# A nanobody and its interface with a YopX domain protein

We begin with a nanobody modelled against a YopX protein domain-containing protein from Parabacteroides.

The target: MREIKFRGKSTTSGKWVHGMLTTLKDLGAEKQDMIIIKKEGVFNEGSASPFFMEWDYIHKDTVGQFTGLKDKSGKEIYEGDLIKAPSGRIYAVIFSTWKYEEKREFFKVIDIYEHTGWCISLDGVNPCELLDFEVCQGCVIGNVYDNPELLKGGEKNESNNY

The starting binder: QVQLVESGGGLVQVGGSLRLSCVVSGSIFSTKRVGWYRQAPGKRREMVADIFVSGIKDYAGSVKGRFTISRDNAKKTSYLQMNNVKPEDTGVYYCRLGPDDRYWGQGTQVTVSS

Predicted complex (target, then binder):
């Protein structure tokens, strides 16, 4: 079963936190996105036992979902991660919908396929192809929020190192 | 079982043209990118061109404007059109299926002569 979890950058510490994404509305405050990192306590143990919850407020624009996939080293791959393939090329992980055409010359028919899911991207915006097991043989080297220049200065500009 | 077979290599004069083909067996062709690579004697294998499933193309700087990559999913074939070839284009040309080093062809020799 695929685990559902998220990450976000803490508004307090500036560090990445991982867990369950939620929104908490404080009295007199606007809604704030937060990640619940850990819960502790035994709810069924009789009278109101202590309950502990570790959480952090996060920057909304840094929220990324766990893809359910891991890289070669076992590191979890999140939305917005940068993966360096064995070829040295760097891809961003995005969730996207895209179409491609398959022309069948013999029948003079154009098939149109639509895919929605986790994809890799050269520029962080346009999907190139699906994120699959073979792409996951690379390594996560950063993310689009902390390392935006890696896409601009990556292997595409060099075009030479394989 | 996936097999890649390159063809179309040979001798070509400087400034001439040559078209390479890579035929792929297996249903996974349409779901994976195709890449063309080349290796000159004593040199590292280098990327020449990629065509992604989406149709996005990417070229090495040394061939941009001269080479064109294409794919035909119905024929499970990728083409590399080499125009205005130079002596530096001499080498063994390989096709690759997918983003890693798992699926390669055996290569086809291209020799550019003056």
């Amino acid at each position: 079963m695929r685990e559902i979890k998220f990450r976000g950058k803490s508004t307090t510490s500036g560090k990445w936190v991982h867990g369950m994404l939620t929104t908490l509305k404080d009295l007199g405050a606007e809604k704030q996105d937060m990640i619940i990192i850990k819960k502790e306590g035994v709810f069924n143990e009789g009278s109101a036992s202590p309950f502990f919850m570790e959480w952090d407020y996060i920057h909304k624009d840094t929220v990324g979902q766990f893809t359910g996939l891991k890289d070669k080293s076992g590191k979890e791959i999140y939305e917005g991660d940068l993966i360096k393939a064995p070829s040295g090329r760097i891809y961003a992980v995005i969730f996207s919908t895209w179409k491609y055409e398959e022309k069948r010359e013999f029948f003079k028919v154009i098939d149109i396929y639509e895919h929605t899911g986790w994809c890799i991207s050269l520029d962080g915006v346009n999907p190139c192809e699906l994120l699959d097991f073979e792409v996951c043989q690379g390594c996560v080297i950063g993310n689009v929020y902390d390392n935006p220049e890696l896409l601009k200065g990556g292997e595409k500009n060099e075009s030479n190192n394989y | 079982q996936v097999q890649l077979v390159e063809s179309g290599g040979g001798l070509v004069q400087v400034g001439g043209s040559l078209r390479l083909s890579c035929v792929v067996s297996g249903s996974i062709f349409s779901t994976k990118r195709v890449g063309w690579y080349r290796q000159a004697p004593g040199k590292r294998r280098e990327m020449v061109a990629d065509i992604f499933v989406s149709g996005i193309k990417d070229y090495a700087g040394s061939v941009k404007g001269r080479f064109t990559i294409s794919r035909d999913n119905a024929k499970k074939t990728s083409y590399l059109q080499m125009n205005n070839v130079k002596p530096e284009d001499t080498g063994v040309y390989y096709c690759r299926l997918g983003p890693d080093d798992r699926y390669w062809g055996q290569g086809t020799q291209v020799t550019v002569s003056s």

Residues are numbered sequentially along each chain, without an antibody scheme. All structures and binding effects here were computed, and none was tested experimentally.

The binder used all three CDR loops. In CDR1, K32 formed a salt bridge with target E134, while R33 paired with target E129 and hydrogen-bonded to target Y91. In CDR2, F52 lay against target Y91, L122, C128 and E129, and V53 against target W98 and Y100. Binder S54 and I56 met target C128, and binder D58 paired with target R89. In CDR3, P99 rested on target E134 and V135, while D100 and R102 brought opposite charges close to that same glutamate.

Each step made one mutation in the best design so far, which I'll call the incumbent.

## The loops around target Y100, Y91 and E134

The first step was S30I: a worse binder, by prediction. This CDR1 serine had only grazed target Y100, yet with isoleucine the binder could not be placed reliably. So light a contact explained little, though a branched, hydrophobic side chain may have suited this edge poorly.

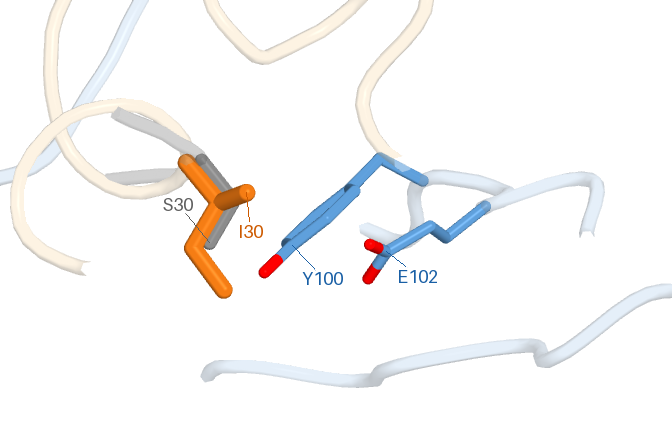
S30I overlaid on the earlier pose, with the old side chain in gray, the new one in orange and target Y100 and E102 in blue. Dashes in these pictures mark polar contacts in a single prediction; the discussion ignores those that don't recur across predictions.

With F52K, the modelled association with the target seemed to deteriorate. Phenylalanine had covered the largely nonpolar patch around target Y91, L122 and C128, and the lysine variant found no convincing position. A flexible, charged chain was presumably a poor substitute for the flat ring, even with target E129 nearby.

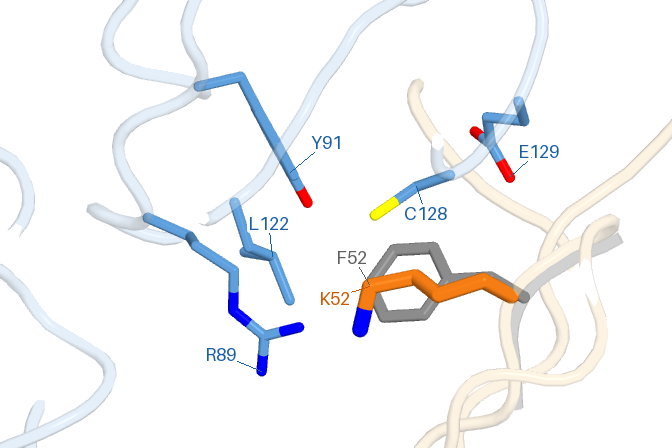
F52K overlaid on the earlier pose, among target R89, Y91, L122, C128 and E129.

R102M left the nanobody a weaker predicted binder. The CDR3 arginine had made a salt bridge to target E134, which neutral methionine could not supply, and the binding mode became uncertain. The positive charge may also have offset the repulsion between that glutamate and binder D100.

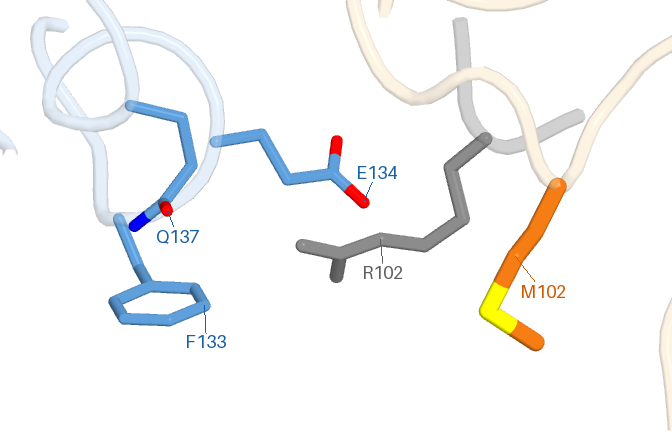
R102M superimposed on the earlier pose, beside target F133, E134 and Q137.

R33Y was likely a setback, according to the prediction. Arginine had lain against target Y91 and E129, making polar bonds to both, whereas tyrosine gave no dependable complex. Perhaps the rigid ring was hard to accommodate at this point in CDR1.

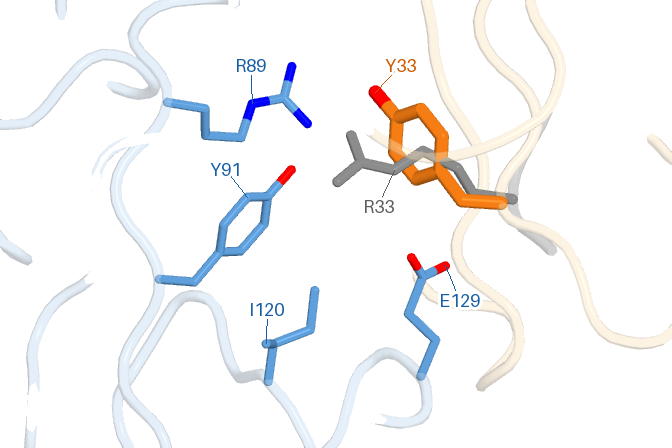
R33Y superimposed on the earlier pose, near target R89, Y91, I120 and E129.

Next, F52I on the target: a probable impairment in computed binding. Isoleucine kept the position hydrophobic, but no well-defined arrangement replaced the ring's packing against target Y91, L122 and C128. Together with the lysine result, this suggested that aromatic shape mattered.

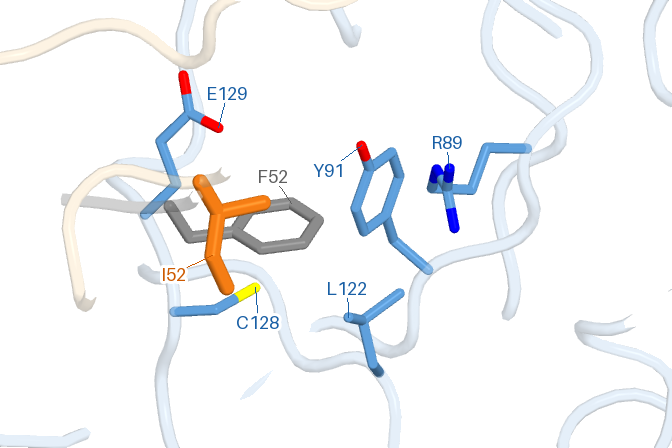
F52I with target R89, Y91, L122, C128 and E129.

Then came R33P: a worse binder in the model. No trustworthy pose emerged to show what replaced arginine's contacts with target Y91 and E129. Proline restricts the backbone and lacks an amide hydrogen, and either property could have hurt here.

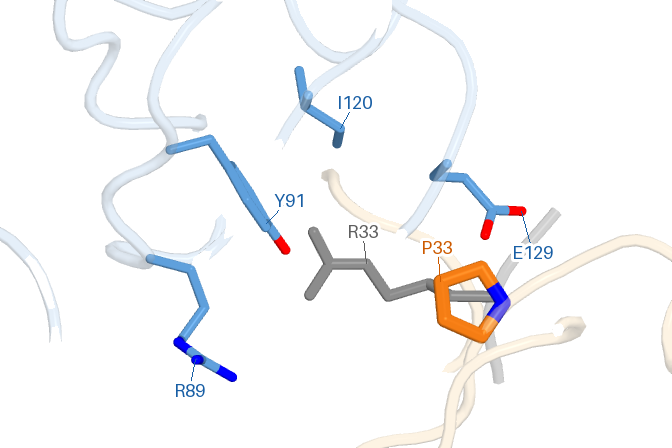
R33P with target R89, Y91, I120 and E129.

With V53F, the predicted association appeared to weaken. Valine had fitted against target W98 and Y100, and phenylalanine left the binder's placement unresolved. I would infer that there was little room beside those two rings. The starting design remained the incumbent.

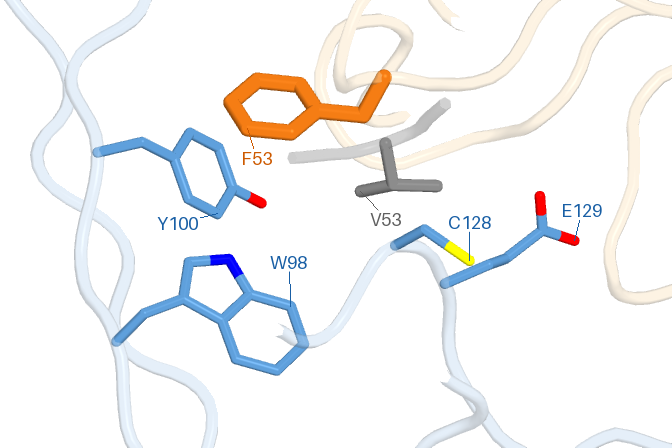
V53F beside target W98, Y100, C128 and E129.

R33G made the nanobody a stronger predicted binder and gave us a new incumbent. Arginine's salt bridge to target E129 and hydrogen bond to target Y91 disappeared, and the glycine backbone hydrogen-bonded to E129 instead. The binder shifted, its P99 gaining a backbone-to-backbone hydrogen bond with target S87 and its D100 settling against target P86.

Removing the side chain plausibly let the loop approach more closely. That also puts tyrosine and proline in perspective: all three replacements gave up the salt bridge, so its loss alone could not explain the two setbacks.

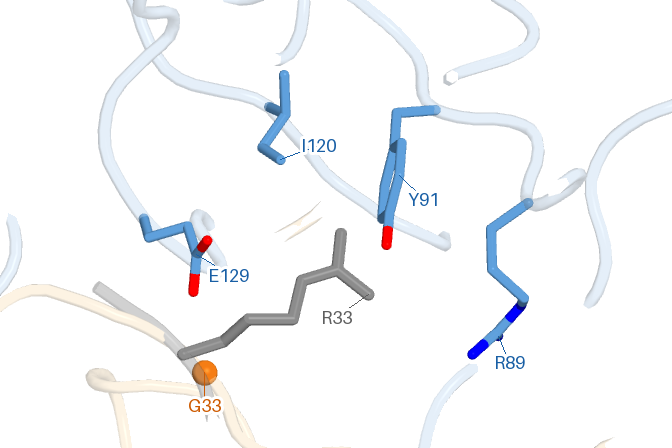
R33G near target R89, Y91, I120 and E129.

## CDR2 against target C128 and R89

S54N, made with G33 in place, was likely a major setback for modelled binding. In the incumbent, serine nestled against target W98 and C128 and hydrogen-bonded to the target backbone at P127 and C128, while its own backbone also bonded to C128. The asparagine variant had no reliable placement. Although polar, its larger amide probably could not reproduce the geometry of the small hydroxyl.

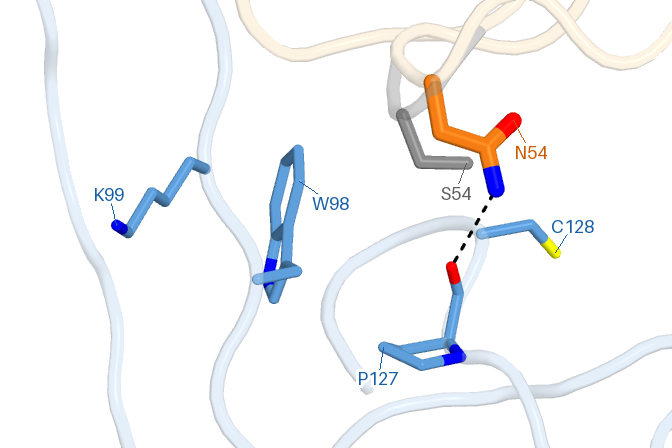
S54N with target W98, K99, P127 and C128.

D58I on the target: a probable loss of predicted affinity. Isoleucine kept aspartate's contact with target L122 but gave up the salt bridge to target R89. The binder moved, and the side chain of its S54 lost the hydrogen bonds to target P127 and C128. The charge pair may therefore have helped hold CDR2 in register.

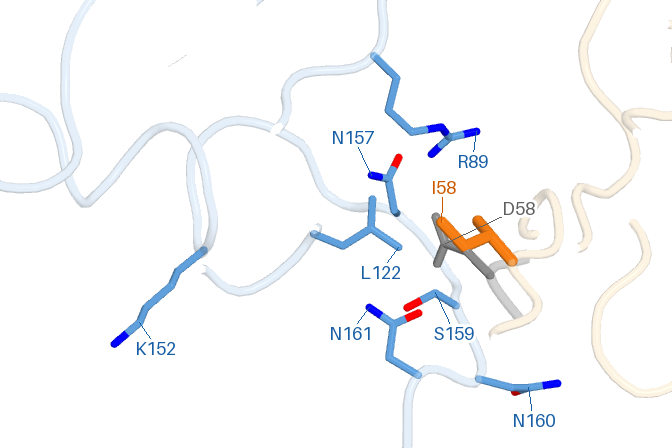
D58I with target R89, L122 and C-terminal residues including K152 and N157.

Then S54E: a far worse binder, as computed. Serine's close bonds to target P127 and C128 gave way to an uncertain complex. Glutamate is longer, and its carboxylate cannot donate a hydrogen bond to a backbone carbonyl. Both replacements at this position pointed to a tight site suited to serine.

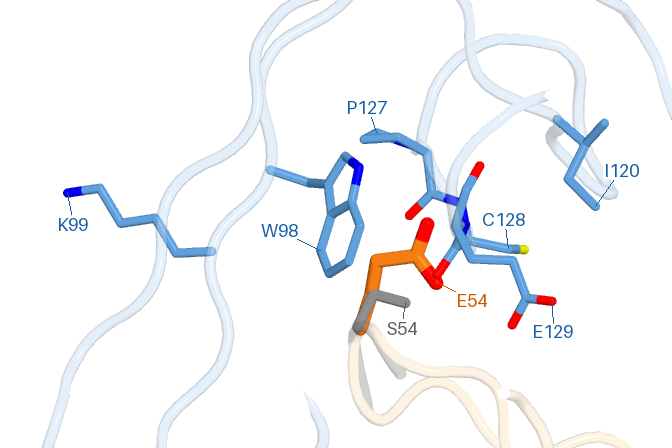
S54E overlaid on the earlier pose, among target W98, K99, P127, C128 and E129.

With F52Y, the modelled association seemed to improve, and Y52 joined G33 in the incumbent. The ring kept its packing against target Y91, L122 and C128, and the tyrosine added hydrogen bonds to target R89 and Y91. Over in CDR3, binder D101 came into contact with target P86. Tyrosine apparently preserved the aromatic fit while its hydroxyl reached the polar rim of the patch.

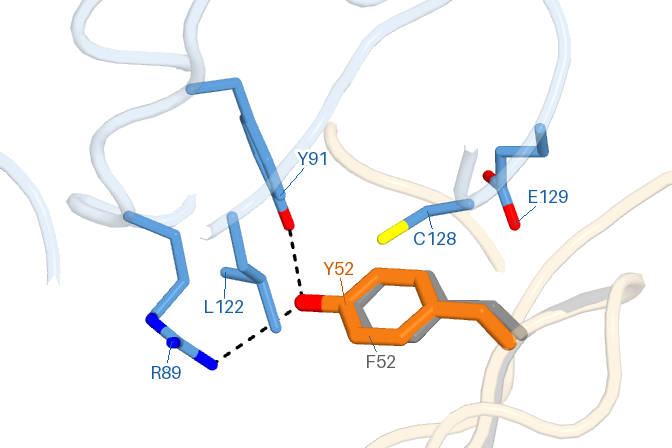
F52Y among target R89, Y91, L122, C128 and E129.

Y52R left the nanobody a much weaker binder in the prediction. Where tyrosine had both covered the patch and bonded to target R89 and Y91, arginine yielded no credible pose. Once again removing the ring was costly, and a positive charge near target R89 may have added repulsion.

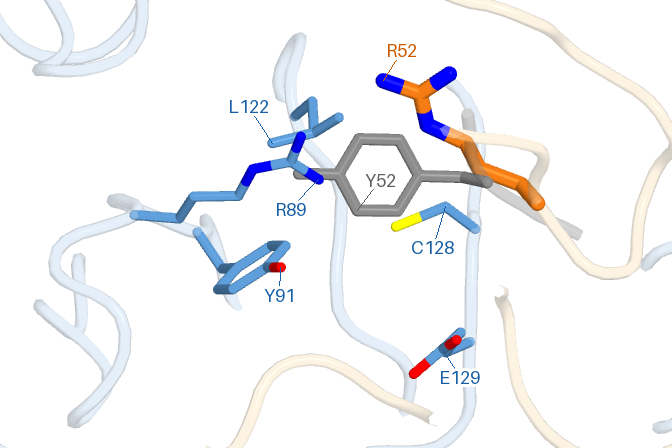
Y52R beside target R89, Y91, L122, C128 and E129.

## The acidic patch at target E134 and the rings of W98 and Y100

K32R was likely a wash for predicted binding. In the incumbent, lysine formed salt bridges with target D132 and E134. Arginine kept both and added some packing against E134, without evident benefit. The positive charge seemed to matter more than its shape, and the incumbent kept its lysine.

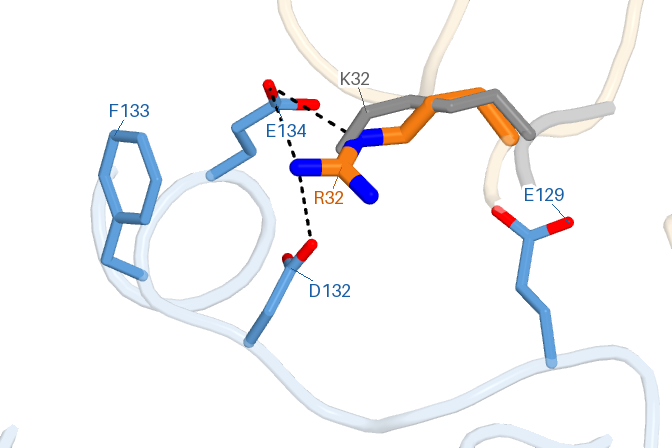
K32R with target E129, D132, F133 and E134.

V53P on the target: a probable improvement in computed binding, and the mutation was kept. Valine had touched target W98, Y100 and E129, with a backbone hydrogen bond to E129. Proline retained only the packing against W98 and E129, while binder S30 and T31 took up contact with target Y100. Binder Y52 lost its hydrogen bond to target R89, and binder I56 its contact with target N126.

This mixed exchange did not clearly explain the gain. Proline may have steadied CDR2 in a suitable conformation while remaining compact enough for a site that had disfavored phenylalanine.

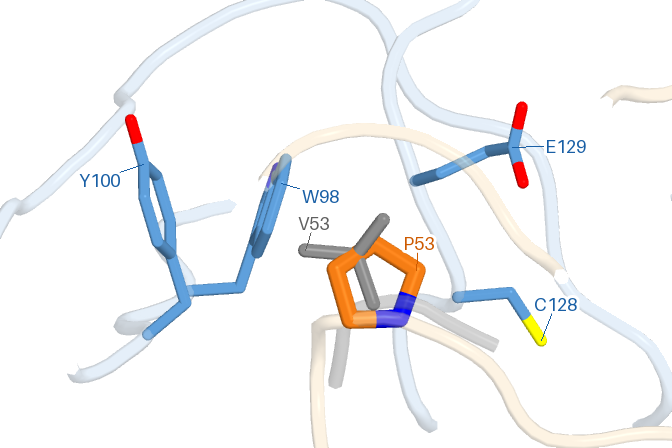
V53P against target W98, Y100, C128 and E129.

## The whole interface

The best design carried R33G, F52Y and V53P. It was predicted to bind far better than the start, with a confidently modelled interface.

Its sequence: QVQLVESGGGLVQVGGSLRLSCVVSGSIFSTKGVGWYRQAPGKRREMVADIYPSGIKDYAGSVKGRFTISRDNAKKTSYLQMNNVKPEDTGVYYCRLGPDDRYWGQGTQVTVSS

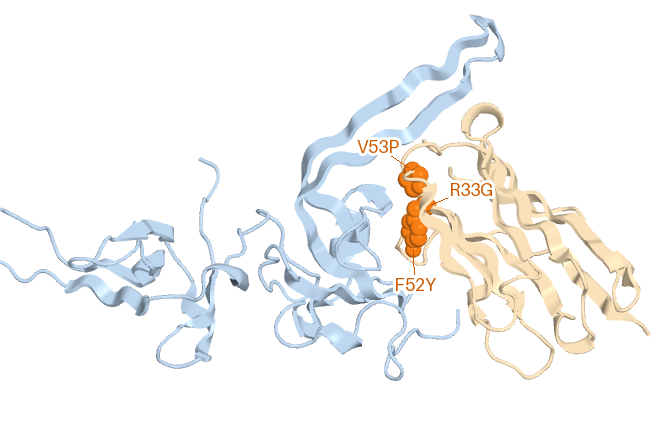
The final complex, with the target in pale blue, the binder in pale orange and the changes R33G, F52Y and V53P marked by orange spheres.

So what did this target want? In the binder's CDR2, the predictions favored an aromatic ring at 52, preferably tyrosine, over target Y91, L122 and C128. Beside it they favored compact proline at 53 against target W98, serine at 54 bonding to the target backbone, and aspartate at 58 opposite target R89. In the other loops they favored small, polar serine at 30, glycine at 33 with its backbone bonded to target E129, and positive charges on the side facing target E134. Lysine and arginine served alike at 32, and arginine beat methionine at 102, although its salt bridge was absent from the final model.

The predictions argued against bulky replacements at binder positions 30 and 53, tyrosine or proline at 33, and hydrophobic substitutes for the charges at 58 and 102. Above all, they warned against enlarging S54 or trading the ring at 52 for arginine.